# Mutating a nanobody against a Methylophilus DUF2796 protein

The target was a DUF2796 domain-containing protein from the bacterium Methylophilus. The site in question spanned a short stretch of helix, several strands and the neighboring loops.

Target sequence: MRVRFSLFLVLLSVIHPHCHAHESQQALVRLVETDDSLCLAHGGKMVSLQLTEAAMSVDQSPVEVWIDRWFMQVQTADHTRHVLTPEVPETELGCSHSIAGPQHWTLGTIKRLPVAGAPYRKD

Starting binder, a 117-residue nanobody: EVQLVESGGGLVQPGRSLTLSCAASGSISSTDALGWYRQAPGKQRELVAAIFLTITTYADSVKGRFTISRDNAKNSIYLQMNSLRPEDTALYYCAREAFSGGWRYYWGQGTQVTVSS

Modelled complex:
């Protein structure tokens, strides 16, 4: 498993709201691009899903994120679940330019998971 | 671990054709991207052709001469190479970019294509 940190582009518009108010000033996760020798060979960058510093500093509970992969602007069947924690705050999704052409990811549902043994969730 | 095994390379005269095959030792998801790369001595490895679903991509130097195809039932892809030229001489690699179960990249060991009089 590789862990990478990079300058970050915040995609606040992709975080879909729930029925309840939350701390909307801060995104829980972001997509980041970093240089990677394999990805650069195809003219792209590594795209990773990363837990934000704000998400880690206030609440240690895991963050579940569902991700869709798009290839050349067409949604693929890849709909994947990722769980981020302060201990594992980042996961690689793939190159922004696959061997077959450009691709990107969009964030689906994002939510905090209950800590094991927690008696009740605020939601 | 999925292995990729290329075959079909050889020595051919300019203007002739070859078909390369790449067989995977395990299941290939329909959402994987598959392709062919080549590397000539002293040069960087370059993408030749790739396929994802119904979408194909070709290097400019091979458009109109090479065709990539995929047979999911046989876990295989093919590269039909027509009107071969000496500059097509290279070691040709099959590649698979997989996403199911985590992002991974798989390479074959290559098959040599030599185009010479």
């Amino acid at each position: 498993m590789r862990v990478r940190f990079s300058l970050f582009l915040v995609l606040l518009s992709v975080i879909h709201p729930h029925c309840h108010a939350h701390e909307s000033q801060q995104a829980l996760v972001r997509l980041v691009e970093t240089d990677d020798s394999l990805c650069l060979a195809h003219g792209g960058k590594m795209v990773s899903l990363q837990l934000t510093e704000a998400a880690m500093s206030v609440d240690q509970s895991p963050v579940e994120v569902w991700i869709d992969r798009w290839f050349m602007q067409v949604q693929t069947a890849d709909h994947t679940r990722h769980v981020l924690t302060p201990e594992v705050p980042e996961t690689e999704l793939g190159c922004s330019h696959s061997i077959a052409g450009p691709q990107h990811w969009t964030l689906g549902t994002i939510k905090r998971l209950p800590v094991a043994g927690a008696p009740y969730r605020k939601d | 671990e999925v292995q990729l095994v290329e075959s079909g390379g050889g020595l051919v005269q300019p203007g002739r054709s070859l078909t390369l095959s790449c067989a995977a030792s395990g299941s290939i998801s329909s959402t994987d991207a598959l392709g062919w790369y080549r590397q000539a001595p002293g040069k960087q490895r370059e993408l030749v052709a790739a396929i994802f679903l119904t979408i194909t991509t070709y290097a400019d130097s091979v458009k109109g001469r090479f065709t990539i195809s995929r047979d999911n039932a046989k876990n295989s892809i093919y590269l039909q190479m027509n009107s071969l030229r000496p500059e097509d001489t290279a070691l040709y690699y099959c590649a698979r970019e997989a996403f199911s179960g985590g992002w991974r990249y798989y390479w074959g060991q290559g098959t040599q294509v030599t185009v010479s009089s």

Residues are numbered sequentially along each chain, without an antibody numbering scheme, and CDR1, CDR2 and CDR3 are the nanobody's variable loops. All structures and binding effects here were computed, and none was measured in an experiment. Each design added mutations to the best design so far, beginning with the starting binder.

Design 1. T57F changed a CDR2 threonine that hydrogen-bonded to the backbone of target A100, and W103L changed a CDR3 tryptophan that lay against target L38, M46, L93, G94 and C95. Put simply, the pair was predicted to make the binder stick less tightly, and it was dropped. No reliable bound arrangement emerged. Leucine may have covered too little of the tryptophan's hydrophobic patch, and phenylalanine lacks threonine's hydroxyl, but the two effects could not be separated.

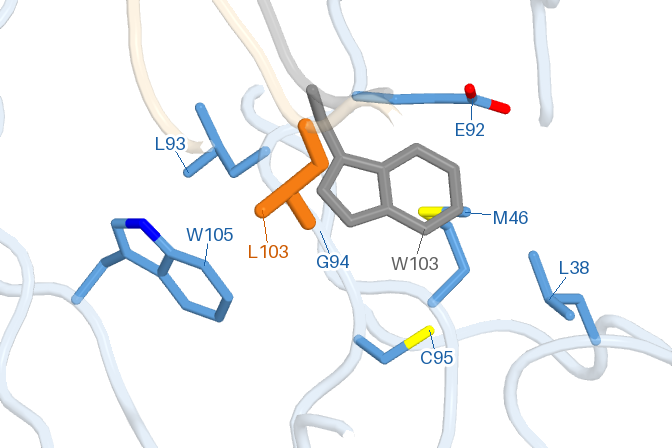
W103L laid onto the earlier pose near target L38, M46, L93 and C95, with the old side chain in gray, the new one in orange and target residues in blue. The close-ups each come from a single predicted structure, whose polar contacts are dashed; only those that persist from model to model count as bonds in the text.

Design 2. T31E came with F52Q. In CDR1, T31 had touched target A77 and D78, hydrogen-bonding to D78 and, through its own backbone, to R69. In CDR2, F52 had rested on target F71 and T76. The variant was predicted to associate about as readily as the best design so far and was not kept. E31 formed a salt bridge with target R69, Q52 touched target F71 and hydrogen-bonded to S98, and binder L53 also reached F71. The new interactions may simply have offset those given up.

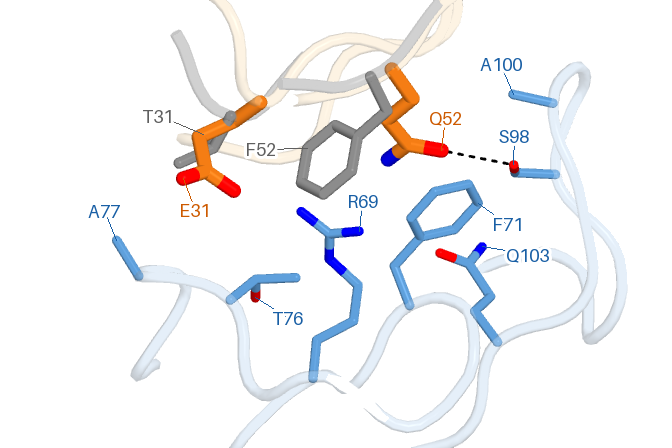
F52Q and T31E with target R69, F71, T76, A77 and S98.

Design 3. A33W replaced a CDR1 alanine that sat against target I99, while T57L replaced the threonine bonded to the backbone of target A100. In our computational screen, these mutations were predicted to weaken binding greatly, and both were discarded. The binder could not be placed with confidence. Tryptophan was plausibly too large for the space beside I99, though losing the threonine's hydrogen bond could also have mattered.

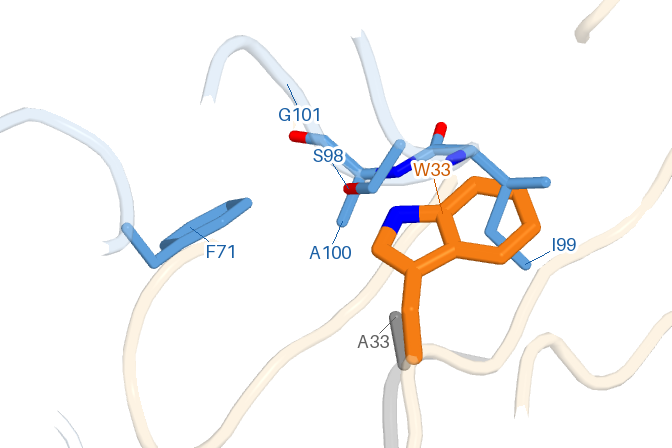
A33W laid onto the earlier pose beside target F71, S98, I99 and A100.

Design 4. A50V and F52Y both fell in CDR2, where A50 had contacted target I99 and A100, and F52 had contacted target F71 and T76. The modelled binder stuck far less tightly, so the starting design stayed. There was no dependable pose to inspect. Both mutations added only a little bulk, which hinted at a close fit between this face of the nanobody and the target.

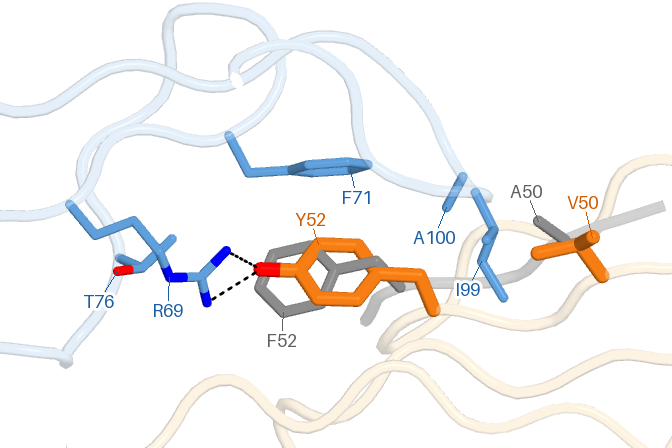
F52Y and A50V with target F71, T76, I99 and A100.

Design 5. A33V altered the alanine next to target I99, and R96M altered a CDR3 arginine with no steady target contact. This variant was expected to associate about as readily as the best design so far, which remained in place. V33 leaned on target F71, and M96 only grazed target I99. Binder Y37 moved its hydrogen bond from target H42 to the backbone of I99, while binder I55 lost contact with target M72. A modest enlargement at position 33 seemed tolerable here, perhaps because nearby contacts could adjust.

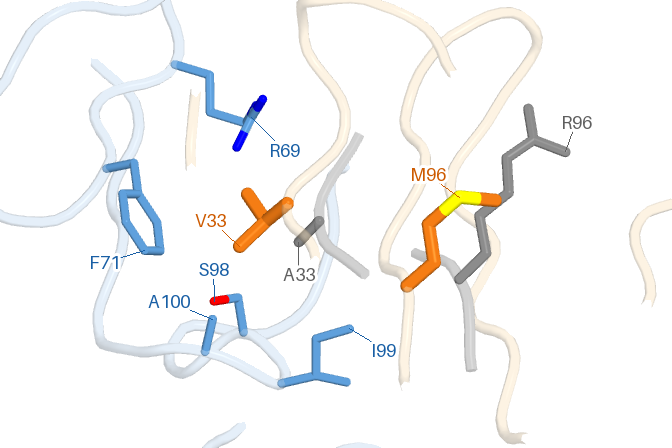
A33V and R96M with target R69, F71, S98 and I99.

Design 6. A33Y, A50S and Y105F changed three neighbors of target I99. A50 had also touched target A100, while Y105, in CDR3, had touched target L38 and hydrogen-bonded to H42. In our screen, the combination was predicted to weaken binding sharply and was set aside. It yielded no trustworthy structure. Crowding from tyrosine at 33, a polar serine against a hydrophobic surface and the missing hydroxyl at 105 were all possible causes.

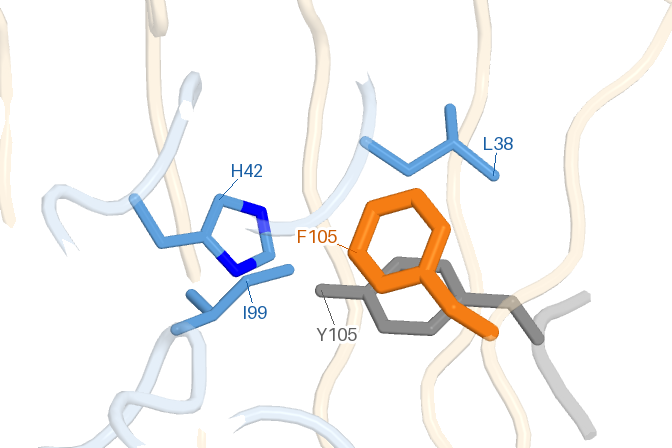
Y105F with target L38, H42 and I99.

Design 7. T31D changed the threonine bonded to target R69 and D78. E97H changed a CDR3 glutamate that lay along target S98 and I99 and hydrogen-bonded to the I99 backbone. In short, the binder was predicted to hold on far less tightly, and neither mutation was kept. Its placement was uncertain. Histidine may have been unable to reproduce the glutamate's hydrogen bond, and aspartate may have been repelled by target D78.

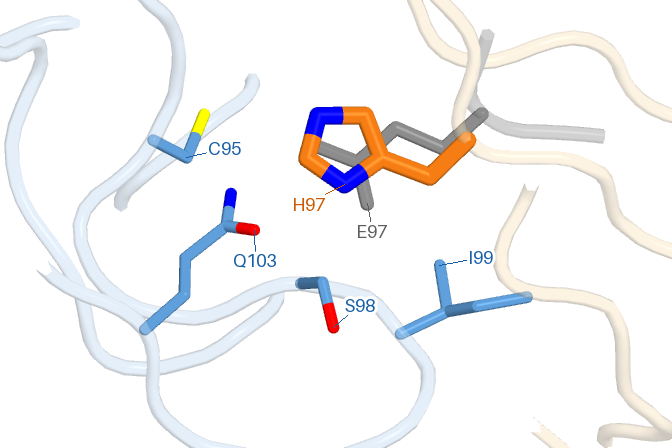
E97H with target C95, S98, I99 and Q103.

Design 8. G35L added a side chain to a CDR1 glycine that just brushed target I99, and W103Q replaced the tryptophan on the patch around target M46 and L93. The variant was computed to associate less readily than the best design so far and was dropped. No convincing complex was found. Polar glutamine was probably a poor substitute for a broad aromatic ring, although the added leucine could have contributed.

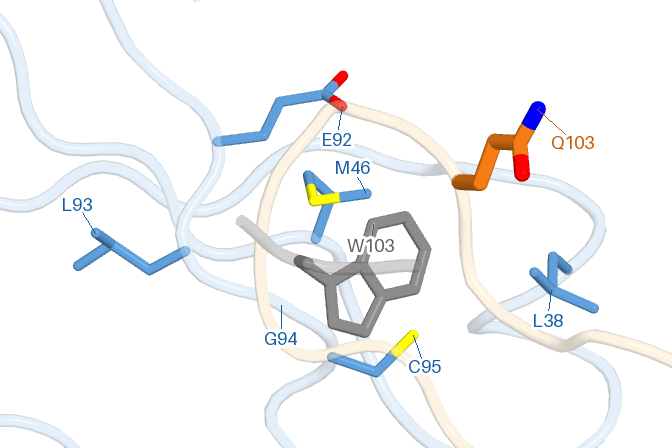
W103Q laid onto the earlier pose near target L38, M46, L93, G94 and C95.

Design 9. F52A removed the ring that met target F71 and T76, and Y105F removed the hydroxyl bonded to target H42. In our computational screen, the pair was predicted to strengthen binding, and it became the best design so far. A52 still touched target F71, and F105 still lay against target L38, H42 and I99. Neither the ring at 52 nor the hydrogen bond from 105 appeared essential. Less bulk at 52 may have let the surfaces settle together, but neither mutation was tested alone.

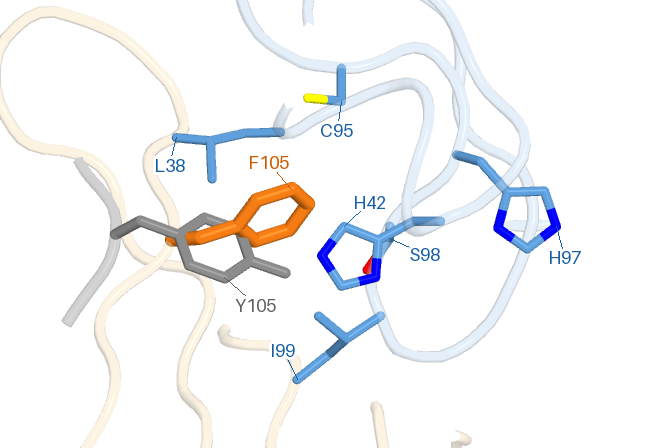
Y105F with target L38, H42, C95 and I99.

Design 10. T31R, A50W and W103Q came next. In the best design so far, T31 bonded to target R69 and D78, A50 touched target A100, and W103 rested on target L93 and G94. Put simply, the mutations were predicted to make the binder stick far less tightly, and none was retained. The pose was too uncertain to read. Tryptophan likely overfilled the space at 50, while arginine near target R69 and the lost ring at 103 may have added to the cost.

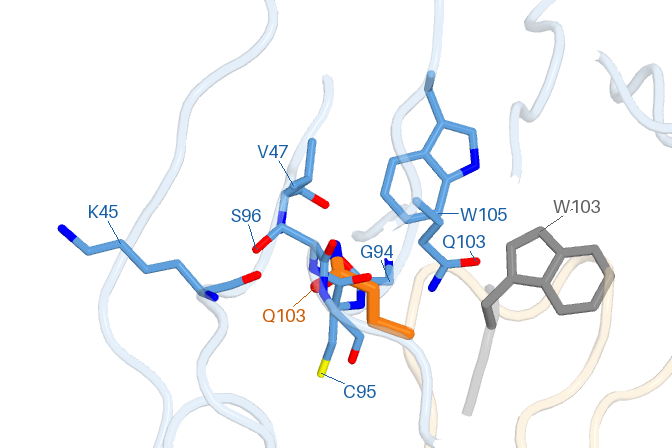
W103Q laid onto the earlier pose near target G94, C95, S96 and W105.

Design 11. T31S trimmed the threonine bonded to target R69 and D78, T54S changed a CDR2 residue with no lasting target contact, and F105Y restored the hydroxyl on the ring beside target L38, H42 and I99. The variant was predicted to associate more readily than the best design so far and took its place. S31 kept both hydrogen bonds and touched target T76. S54 still had no steady partner, and Y105 only skimmed target H42, C95 and I99. These contacts did not clearly explain the gain.

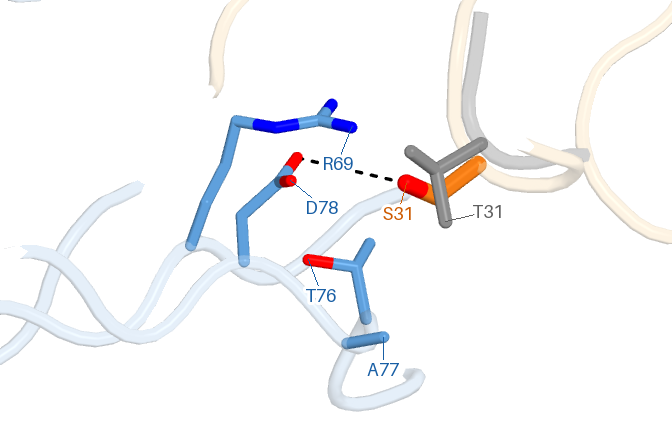
T31S with target R69, T76, A77 and D78.

Design 12. E97R, S100M and W103Q all lay in CDR3. E97 had bonded to the backbone of target I99, S100 had lightly touched target D78 and T80, and W103 had covered target M46, L93, G94 and C95. Our screen predicted much weaker binding, so design 11 stayed. No reliable pose was obtained. Arginine's side chain cannot accept a hydrogen bond as glutamate's does, which may have compounded the loss of the tryptophan.

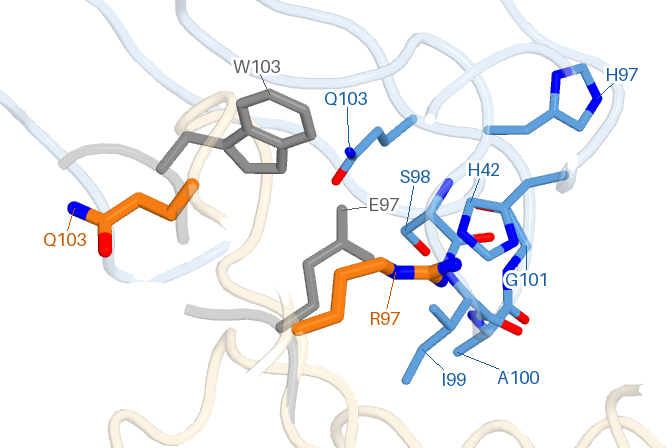
W103Q and E97R laid onto the earlier pose near target H42, S98, I99 and A100.

Design 13. L53R and I55V changed CDR2 residues that both touched target F71, with L53 also reaching target V74 and I55 target M72. Y105F changed the tyrosine that skimmed target H42, C95 and I99. The binder was expected to stick far less tightly and was discarded. It could not be confidently positioned. Since Y105F had been part of an earlier improvement, the CDR2 mutations were the likelier cause, perhaps through placing a charge against a hydrophobic surface.

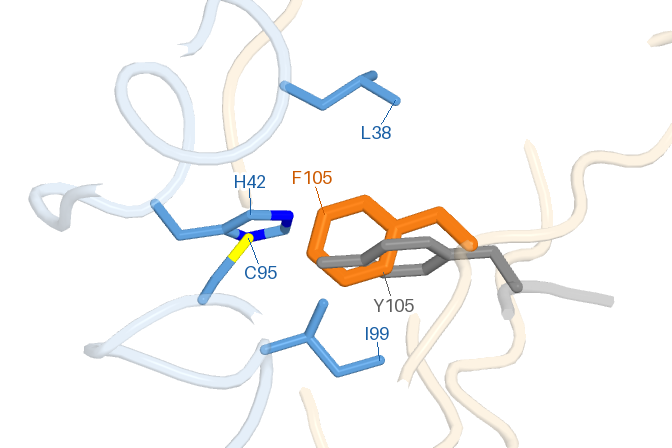
Y105F with target L38, H42, C95 and I99.

Design 14. I55V shortened the isoleucine on target F71 and M72, and F99Y added a hydroxyl to a CDR3 ring nestled against target R69, Q103 and W105. The modelled variant associated less readily than the best design so far and was not kept. V55 retained both partners, but Y99 lost its position and merely brushed target T80. Binder W103 also lost contact with target C95. This suggested that the hydroxyl fitted poorly, although I55V, present in design 13 too, could not be cleared.

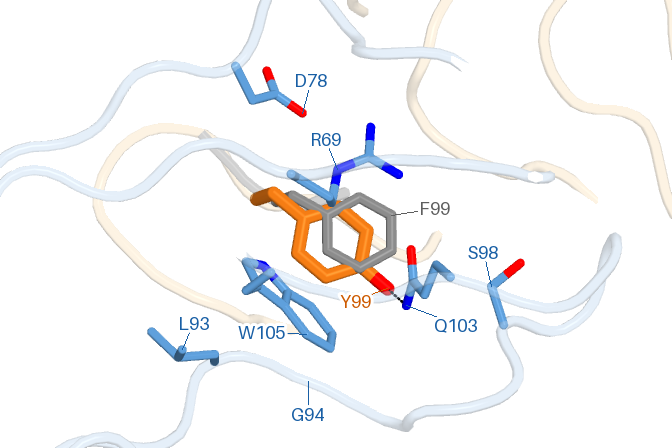
F99Y with target R69, D78, Q103 and W105.

Design 15. A52L enlarged the alanine on target F71, and A95M lengthened a CDR3 alanine that scarcely reached target I99. In our computational screen, the pair was predicted to strengthen binding, and both were carried forward. L52 spanned target F71 and A100, while M95 settled against target I99. Binder S31 exchanged its contact with target T76 for a hydrogen bond to the A77 backbone. Binder Y37 and I55 lost their contacts with target I99 and M72, respectively. The two flexible hydrophobic side chains probably filled spare room well enough to outweigh those losses.

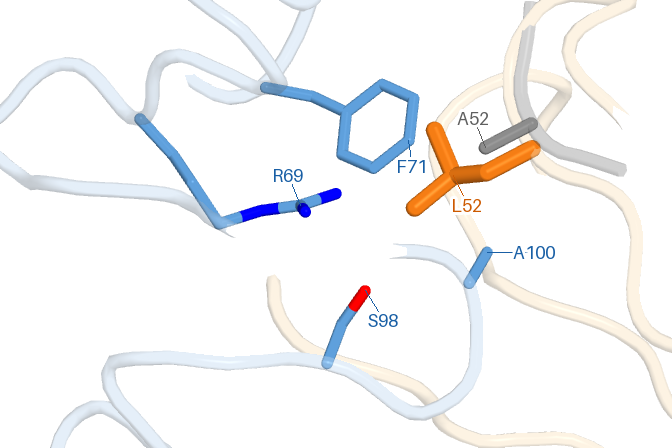
A52L with target R69, F71, S98 and A100.

Design 16. S29H changed a CDR1 serine that grazed target D78, A33T changed the alanine on target I99, and L53F changed the leucine on target F71. Put simply, the binder was predicted to stick far less tightly, and the mutations were dropped. The pose shifted: H29 had no steady contact, T33 only brushed target R69 and A100, and F53 moved onto target T76, A77 and D78. Binder Y37 switched its hydrogen bond from target H42 to the I99 backbone, and binder L52 gained target R69. Binder S31 lost its bond to target A77, and binder L47 left target I99. The larger side chains may have pushed the nanobody out of its earlier fit.

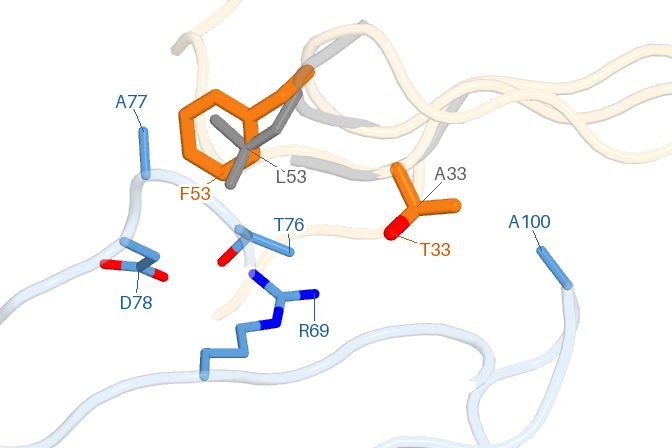
L53F and A33T near target R69, T76, A77, D78 and A100, with the old binder laid onto the new pose.

Design 15 was the best overall and was predicted to bind far better than the starting nanobody. It differed from the start by T31S, F52L, T54S and A95M, and its interface was modelled with confidence.

Final sequence: EVQLVESGGGLVQPGRSLTLSCAASGSISSSDALGWYRQAPGKQRELVAAILLSITTYADSVKGRFTISRDNAKNSIYLQMNSLRPEDTALYYCMREAFSGGWRYYWGQGTQVTVSS

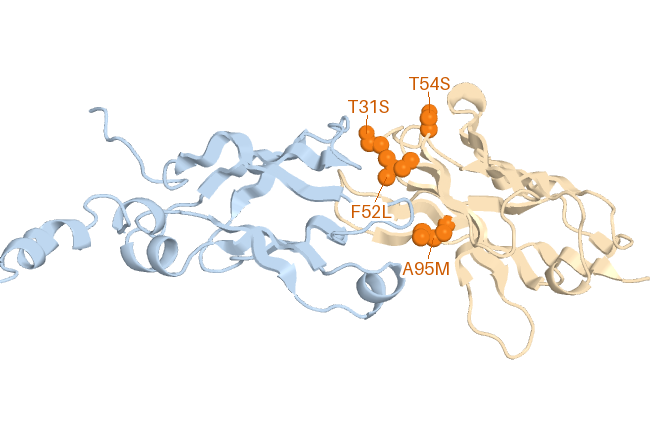
The whole final complex, with the target in pale blue, the binder in pale orange and the side chains that differ from the start as orange spheres.

For this target, the predictions favored a close hydrophobic fit around its I99 and A100. The binder supplied this with small alanines at 33 and 50, together with L47, T57 and the longer M95. Against target F71, they favored aliphatic side chains at binder positions 52, 53 and 55. Two CDR3 rings completed the nonpolar surface: F99 against target R69, Q103 and W105, and binder W103 across target L38, C39, M46, L93, G94 and C95.

The favored polar contacts came from a small serine at 31, bonded to target R69 and the A77 backbone, a framework tyrosine at 37, bonded to target H42, and a glutamate at 97, bonded to the backbone of target I99.

The predictions disfavored designs that put large rings at binder position 33, replaced A50, T57, E97 or W103, placed arginine or phenylalanine at 53, shortened I55, or put tyrosine at 52 or 99. Because every mutation was tested alongside others, each of these preferences remains an inference from combinations. The most often repeated was to keep the tryptophan at 103.